The starting design was a helical minibinder of 82 residues, modelled against a YokE-like PH domain-containing protein from an unclassified Ruminococcus.

Target sequence: MNRAYLDSLPEVRNKYGFQLKDDEKVVFTCKLAVFGTSQGAMLGGDNTVFALTNQRIMANNGRGIWCVSISDEDIAGYSLVNKGKFIFKERYALVMLKDLLAYGEDGELTLDGFRFYFSKRNEAAFDAIMQQVMQ

Starting binder sequence: GESALEKAYKSLPKEAREEIKKVFRDFKLTAEEKAKKIREVIEKNAPKDILKEYEEADKKAREAGYSADEYGATVGVAILDD

Computed backbone of the complex, before any changes:
């Protein structure tokens, strides 16, 4: 993954107040329409806030903070999915993980990826960055 | 291309759209409970021609196995674009 491209992007204001690491900057941030697992189970609704930094993908669904390091060790793949099936249109960014993540009250649930549903404008902006990152 | 659900949501009076947002944001409800309540708001408030298009689309999607989570994702997009 092209981490140097992320480092080259201008910093934007950390509008939603994500806790950042040393040398970490926000390069894109917005609200999501929906935040879900790779299989479509909802993790959060339209109150979910989102940030892309030069180091991580981050989401806060109002009940917890979710982070994914932007690295070959953690990310298995990225795609923009368009599912216009059955008259309901569905578009989302899909980030697949190399390892299962445990979640839930006692760690009893697992997921292998995330769906990020954006507005049309924000989807295009995020996808343009990720296409360069995933080269 | 705007979906039938997006068209139906946009056709609703402000009070009905606010009710849908409240239901959608209620983390105590299952995806199925959210879908049921949101459908009821649409059925009560959408103009007749828009409601007919929406109900046909919804029926076809359910017959094809479209889940309550997929319904909710479409609602979330409609809310965010509003």
């Amino acid at each position: 993954m092209n981490r140097a491209y992320l480092d080259s992007l201008p910093e934007v204001r950390n509008k939603y107040g994500f806790q950042l690491k040393d040398d970490e900057k926000v390069v894109f941030t917005c609200k999501l329409a929906v935040f879900g697992t790779s299989q479509g189970a909802m993790l959060g609704g339209d109150n979910t806030v989102f940030a892309l930094t030069n180091q991580r993908i981050m989401a806060n669904n109002g009940r917890g903070i979710w982070c994914v390091s932007i690295s070959d060790e953690d990310i298995a793949g990225y795609s923009l999915v368009n599912k216009g099936k059955f008259i309901f249109k569905e578009r989302y960014a899909l980030v697949m993980l190399k390892d299962l993540l445990a979640y839930g009250e006692d760690g009893e649930l697992t997921l292998d990826g995330f769906r990020f549903y954006f507005s049309k404008r924000n989807e295009a902006a995020f996808d343009a960055i990720m296409q360069q990152v995933m080269q | 291309g705007e979906s039938a659900l997006e068209k139906a949501y946009k056709s609703l009076p402000k009070e009905a759209r606010e009710e849908i947002k409240k239901v959608f944001r209620d983390f105590k409800l299952t995806a199925e409970e959210k879908a049921k309540k949101i459908r009821e708001v649409i059925e009560k408030n959408a103009p007749k021609d828009i409601l007919k298009e929406y109900e046909e689309a919804d029926k076809k999607a359910r017959e094809a196995g479209y889940s309550a989570d997929e319904y909710g994702a479409t609602v979330g997009v409609a809310i965010l674009d509003d």

The binder's helix 5 lay across the target's strands at A33 and Y117, while helices 1 and 4 and the loop residue Y66 surrounded the target loop bearing F86, I87 and F88. From helix 2, F24 rested against target M42, G45 and D46, and R25 formed a salt bridge with D46. All structures and effects described here were computed, not measured. Each mutant was compared with the reference, the best design up to that point.

The first mutant was E70Q+V77Q, in helix 5. E70 had a salt bridge to target K83 but lay near the like-charged E90, and V77 grazed target A33 and Y117. The predicted effect was negative. The complex could not be modelled reliably, leaving the cause unclear.

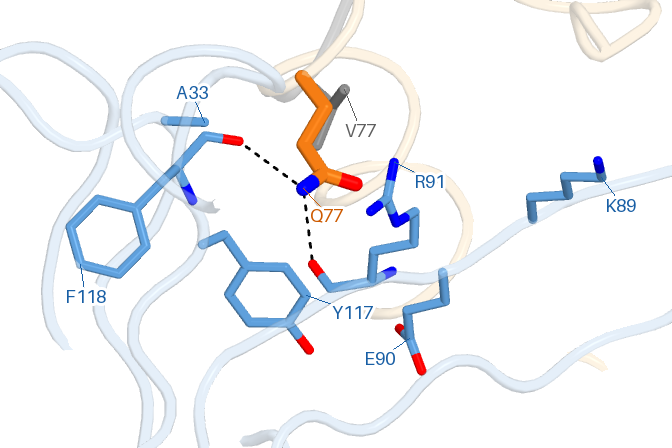
V77Q near target A33, R91, Y117 and F118, with the old side chain gray, the new one orange and target residues blue. In every panel, a dashed line is a polar contact in that particular model; the description keeps to bonds found in a majority of the models.

E70Q+Y71F removed the same charge along with the hydroxyl of Y71, which lightly touched target F88. Predicted binding was essentially unchanged. F71 sat more firmly on F88, Q70 only brushed F88 and E90, and binder D69 left target G40. Losing the salt bridge may have offset relief from repulsion.

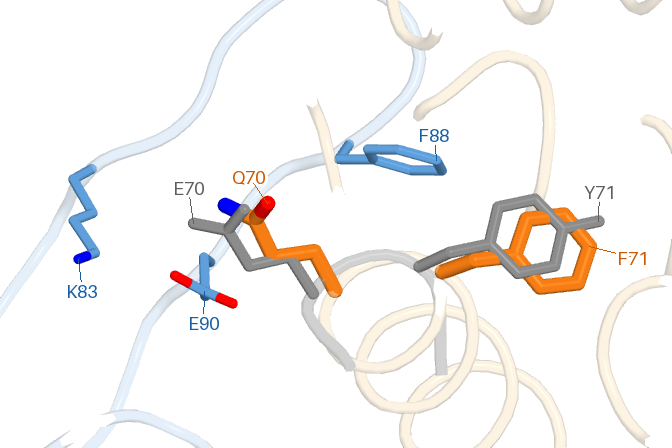
E70Q and Y71F with target K83, F88 and E90.

A61L+T74D altered an alanine in helix 4 that lay against target F88 and a threonine in helix 5 that skimmed F88 and K89. The pair was expected to hurt. No dependable placement emerged, though an aspartate beside an aromatic ring could be costly to shield from water.

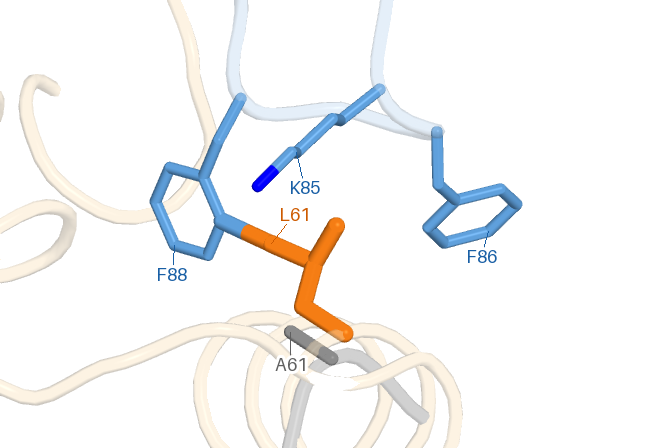
A61L beside target K85, F86 and F88.

In F24V+A73Y, the old phenylalanine covered target M42, G45 and D46, and the alanine met target Y117. This was a poorer predicted binder, with an uncertain binding mode. Valine may have left a gap, or tyrosine may have crowded the target's strands.

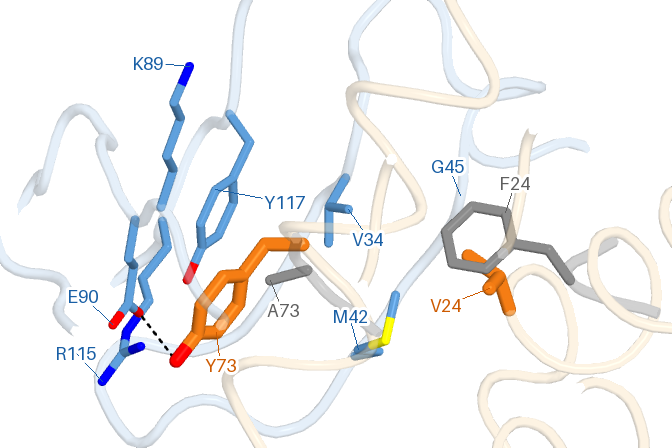
A73Y and F24V with target V34, M42, G45 and Y117.

G1W+G72H replaced the N-terminal glycine, which had no lasting target contact, and a helix 5 glycine just within reach of target V34 and M42. The modelled interaction got weaker. The binder's position was unresolved, so neither added ring could be singled out.

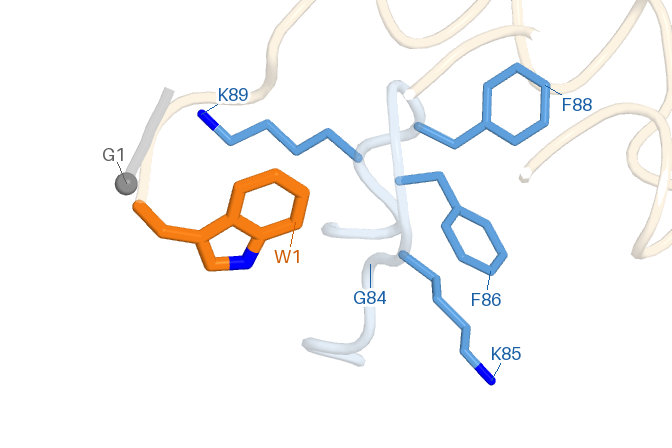
G1W near target K85, F86, F88 and K89.

T74V+L80M changed the threonine near target F88 and K89 and a leucine seated on target A33, F118 and S119. The predicted effect was positive, and the mutant became the reference. M80 reached K31 and L32 while keeping A33 and S119, and V74 lightly touched K89 and E90. Binder A73 gained target V34 and V77 settled onto Y117, although I79 left D46. Flexible methionine and a less polar residue 74 may together have seated helix 5 better.

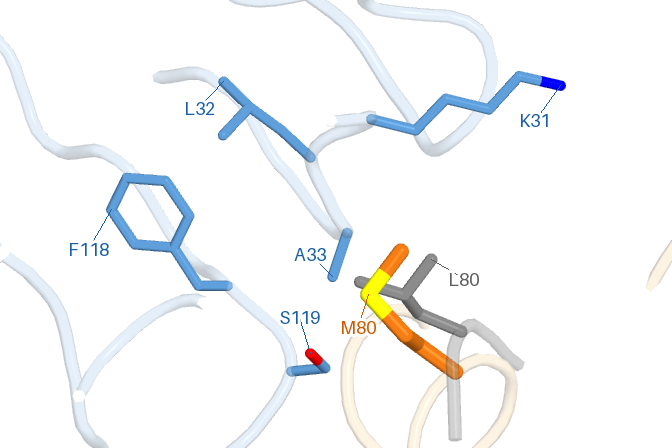
L80M with target K31, L32, A33, F118 and S119.

E53Y+A64R+A73T came next. E53 grazed target I87, A64 touched F86 and hydrogen-bonded through its backbone to K85, and A73 lay against V34 and Y117. By the model, this mutant was far less likely to bind. It had no credible docked arrangement, perhaps because the closely fitted alanines left little room for larger residues.

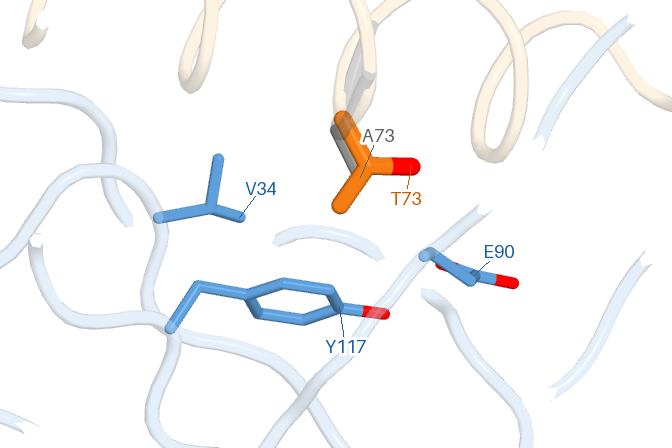
A73T with target V34, E90 and Y117.

F24S+V77T put hydroxyl side chains in place of the ring over target M42, G45 and D46 and the valine on target Y117. The modelled interaction weakened, and the geometry became doubtful. Loss of nonpolar surface at either site was a plausible cause.

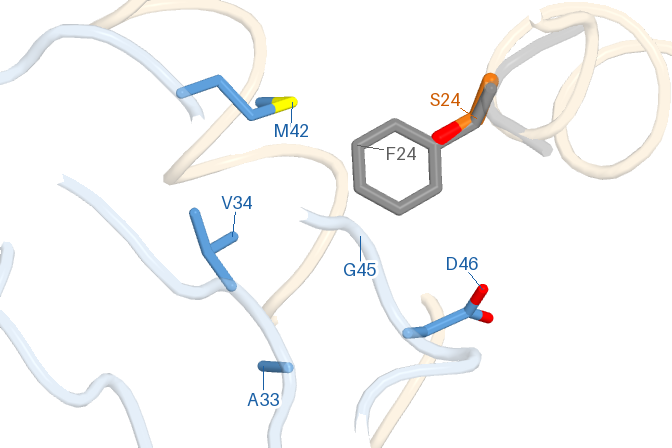
F24S with target V34, M42, G45 and D46.

R25K+E70K exchanged the arginine paired with target D46 and reversed the charge near target E90. The predicted effect was strongly negative, and no trustworthy complex resulted. Lysine 70 might have suited E90, but target K83 and K85 were also close, and lysine 25 could not reproduce arginine's forked hydrogen bonding.

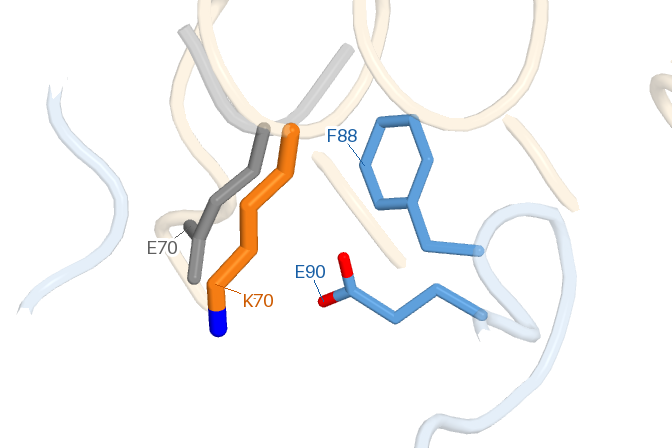
E70K beside target F88 and E90.

Y66V+G72I changed the loop tyrosine lying on target K85 and F88 and the glycine near target V34 and M42. These substitutions were expected to help and were carried forward. V66 retained F88, I72 still made only light contact, and binder F24 gained target V34. The contacts explained little, though replacing glycine may have steadied helix 5.

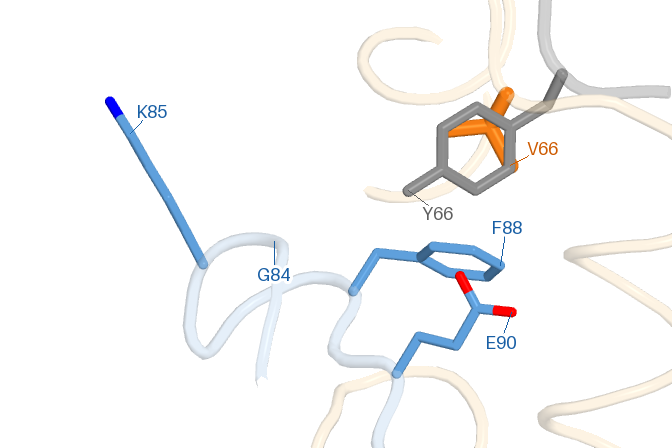
Y66V with target G84, K85, F88 and E90.

A61S+E70Q+V77Q introduced amides or a hydroxyl at the alanine on target F88, the glutamate paired with K83 and the valine on Y117. The result was a poorer predicted binder. S61 stayed on F88, and Q77 kept Y117 while hydrogen-bonding to the target backbone at R91 and F118. However, the K83 salt bridge disappeared, as did the bond from binder D69 to the backbone of target M42, and these losses may have outweighed the gain.

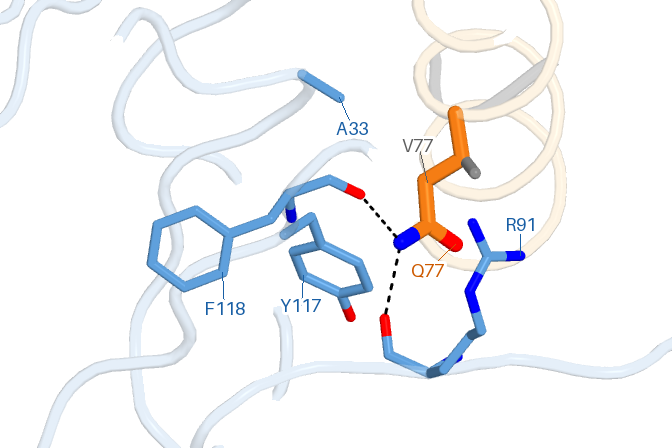
V77Q with target A33, R91, Y117 and F118.

Y71F+V77Q modified residues resting on target F88 and Y117, respectively. By the model, binding became less likely. Both contacts survived, Q77 made the same backbone bonds, and binder A64 and V66 picked up target F86 and K85. These contacts did not account for the decline.

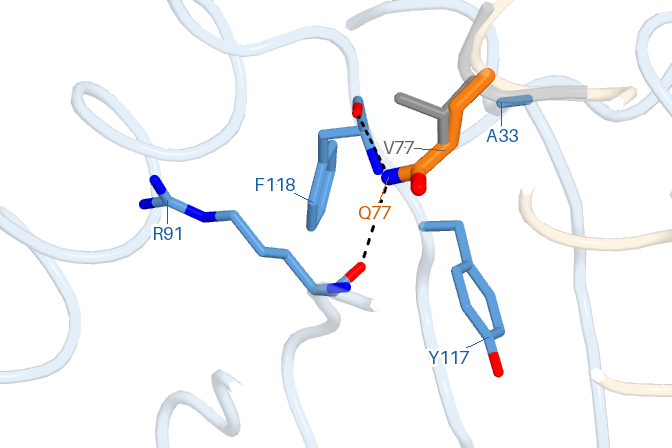
V77Q among target A33, R91, Y117 and F118.

A61L+M80Y enlarged the alanine against target F88 and the methionine spanning target K31, L32, A33 and S119. The modelled interaction got much weaker. Both new residues kept these partners, and Y80 added a hydrogen bond to the K31 backbone. Strain from the extra bulk was possible, but the contacts offered no clear reason.

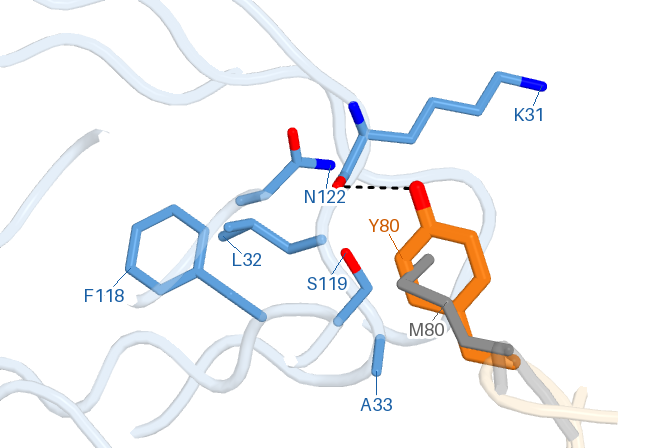
M80Y with target K31, L32, A33 and S119.

In A4L+F24L, the helix 1 alanine shared a backbone hydrogen bond with target I87, and the phenylalanine touched target V34, M42, G45 and D46. The pair was expected to hurt badly. No convincing fit was obtained. Leucine may have been too bulky at position 4, or a poor stand-in for the flat ring at 24.

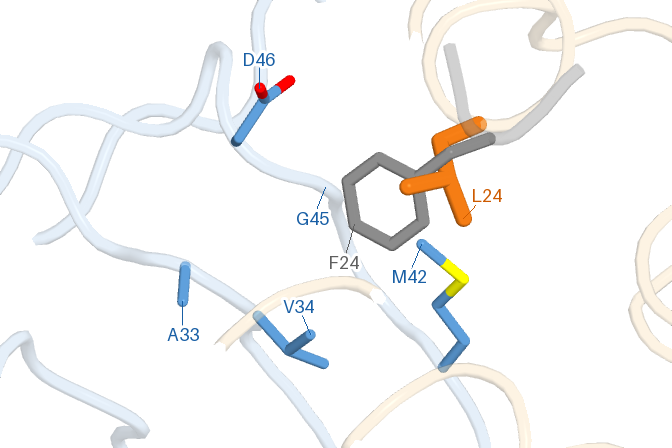
F24L with target V34, M42, G45 and D46.

E70Q+Y71F+V77Q combined changes at the partners of target K83, F88 and Y117. The predicted effect was negative. Q77 bonded to the R91 backbone but not to F118, and the K83 salt bridge was gone. Binder R25 loosened against target D46 and D69 lost its bond to M42, suggesting a less snug fit on that side.

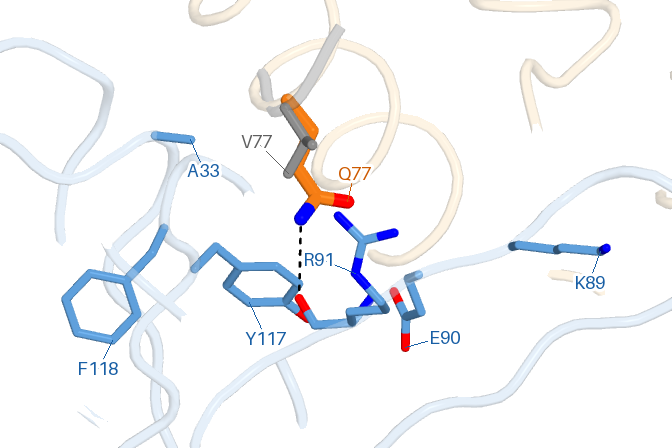
V77Q near target E90, R91, Y117 and F118.

A4V+V74Q replaced the alanine bonded to the backbone of target I87 and the valine now nestled against target F88 and E90. This mutant was less likely to bind, by the model. V4 lost the hydrogen bond, and Q74 only skimmed target F88 through R91 and Y117. Close contacts had apparently been traded for loose ones.

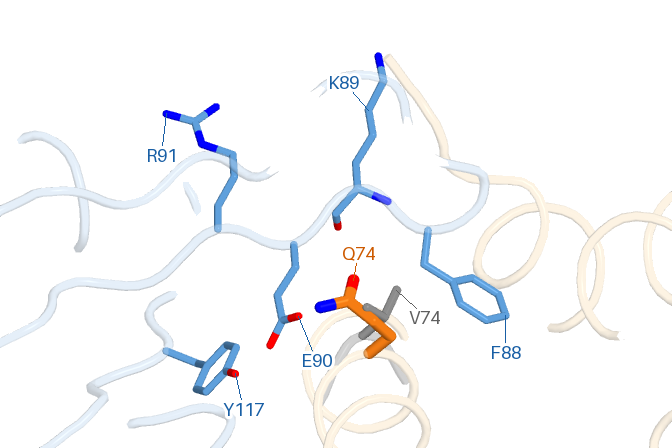
V74Q with target F88, K89, E90, R91 and Y117.

A61S+V77Q+A78L changed the residues on target F88 and Y117, plus a helix 5 alanine with no persistent target contact. It was a much better predicted binder and became the reference. S61 hydrogen-bonded to the target backbone at K85 and I87, and Q77 to that at R91 and F118. Binder S3 gained F88, and L5 gained side-chain contact and a backbone bond with I87, although the F24–G45, D69–G40 and E70–K83 binder–target contacts lapsed. L78 remained off the target. Since A61S+V77Q had fared poorly alongside E70Q, keeping E70 or adding L78 probably mattered, the leucine perhaps by adjusting the binder's own packing.

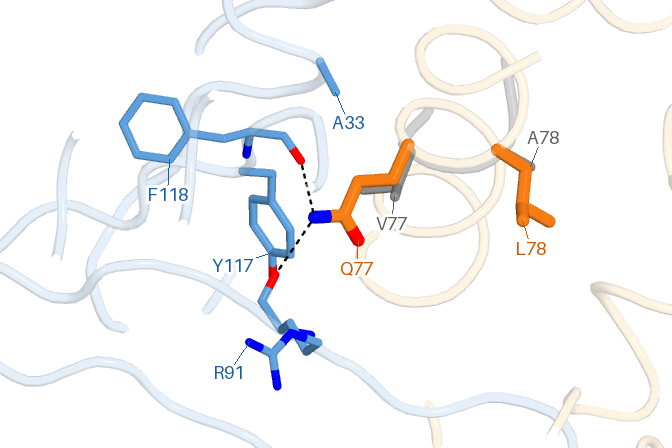
V77Q and A78L with target A33, R91, Y117 and F118.

G1S+F24Y altered the glycine that brushed target K89 and the ring lying on target V34 and D46. The predicted effect was sharply negative. S1 behaved much like glycine, while Y24 bonded to the backbone of target A33 and kept D46 but lost V34. Accommodating the hydroxyl may have displaced the ring.

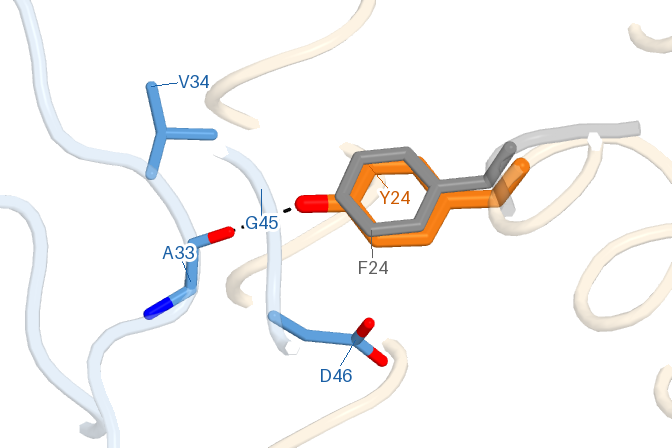
F24Y with target A33, V34, G45 and D46.

The best design overall carried A61S+Y66V+G72I+T74V+V77Q+A78L+L80M. It was a far better predicted binder than the start, and its interface was modelled with confidence.

Final binder sequence: GESALEKAYKSLPKEAREEIKKVFRDFKLTAEEKAKKIREVIEKNAPKDILKEYEEADKKSREAGVSADEYIAVVGQLIMDD

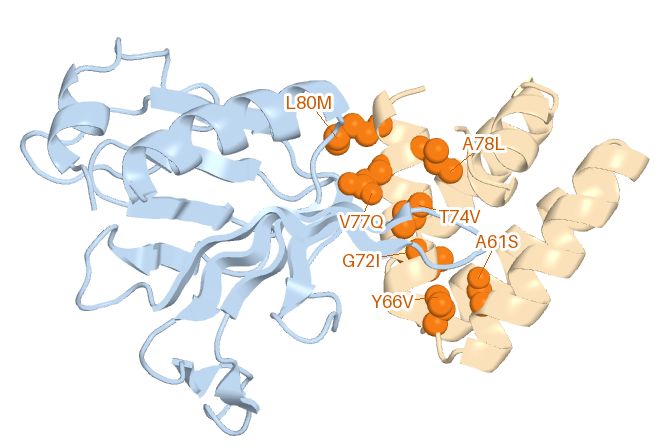
The final complex, with the target pale blue, the binder pale orange and side chains differing from the start as orange spheres.

The predictions favored a binder that enclosed the target's K85–F88 loop, with nonpolar contacts from L5, A57, A64, V66 and Y71, backbone bonds from A4 and L5, and a small hydrogen-bonding serine at 61. Along the target's strands, they favored alanine at 73, valine at 74 and flexible methionine at 80. Glutamine at 77 reached the target backbone, but was part of an improvement only together with S61 and L78. The preferred design also kept F24 against target V34 and D46, R25 paired with D46, and E70, which ended up paired with target K85 and R115.

The predictions disfavored mutants that replaced F24, enlarged A4 or A73, or carried leucine at 61, lysine at 70, aspartate or glutamine at 74, or tyrosine at 80. Because substitutions were always combined, these individual preferences remained inferences, and an added hydrogen bond alone did not ensure stronger predicted binding.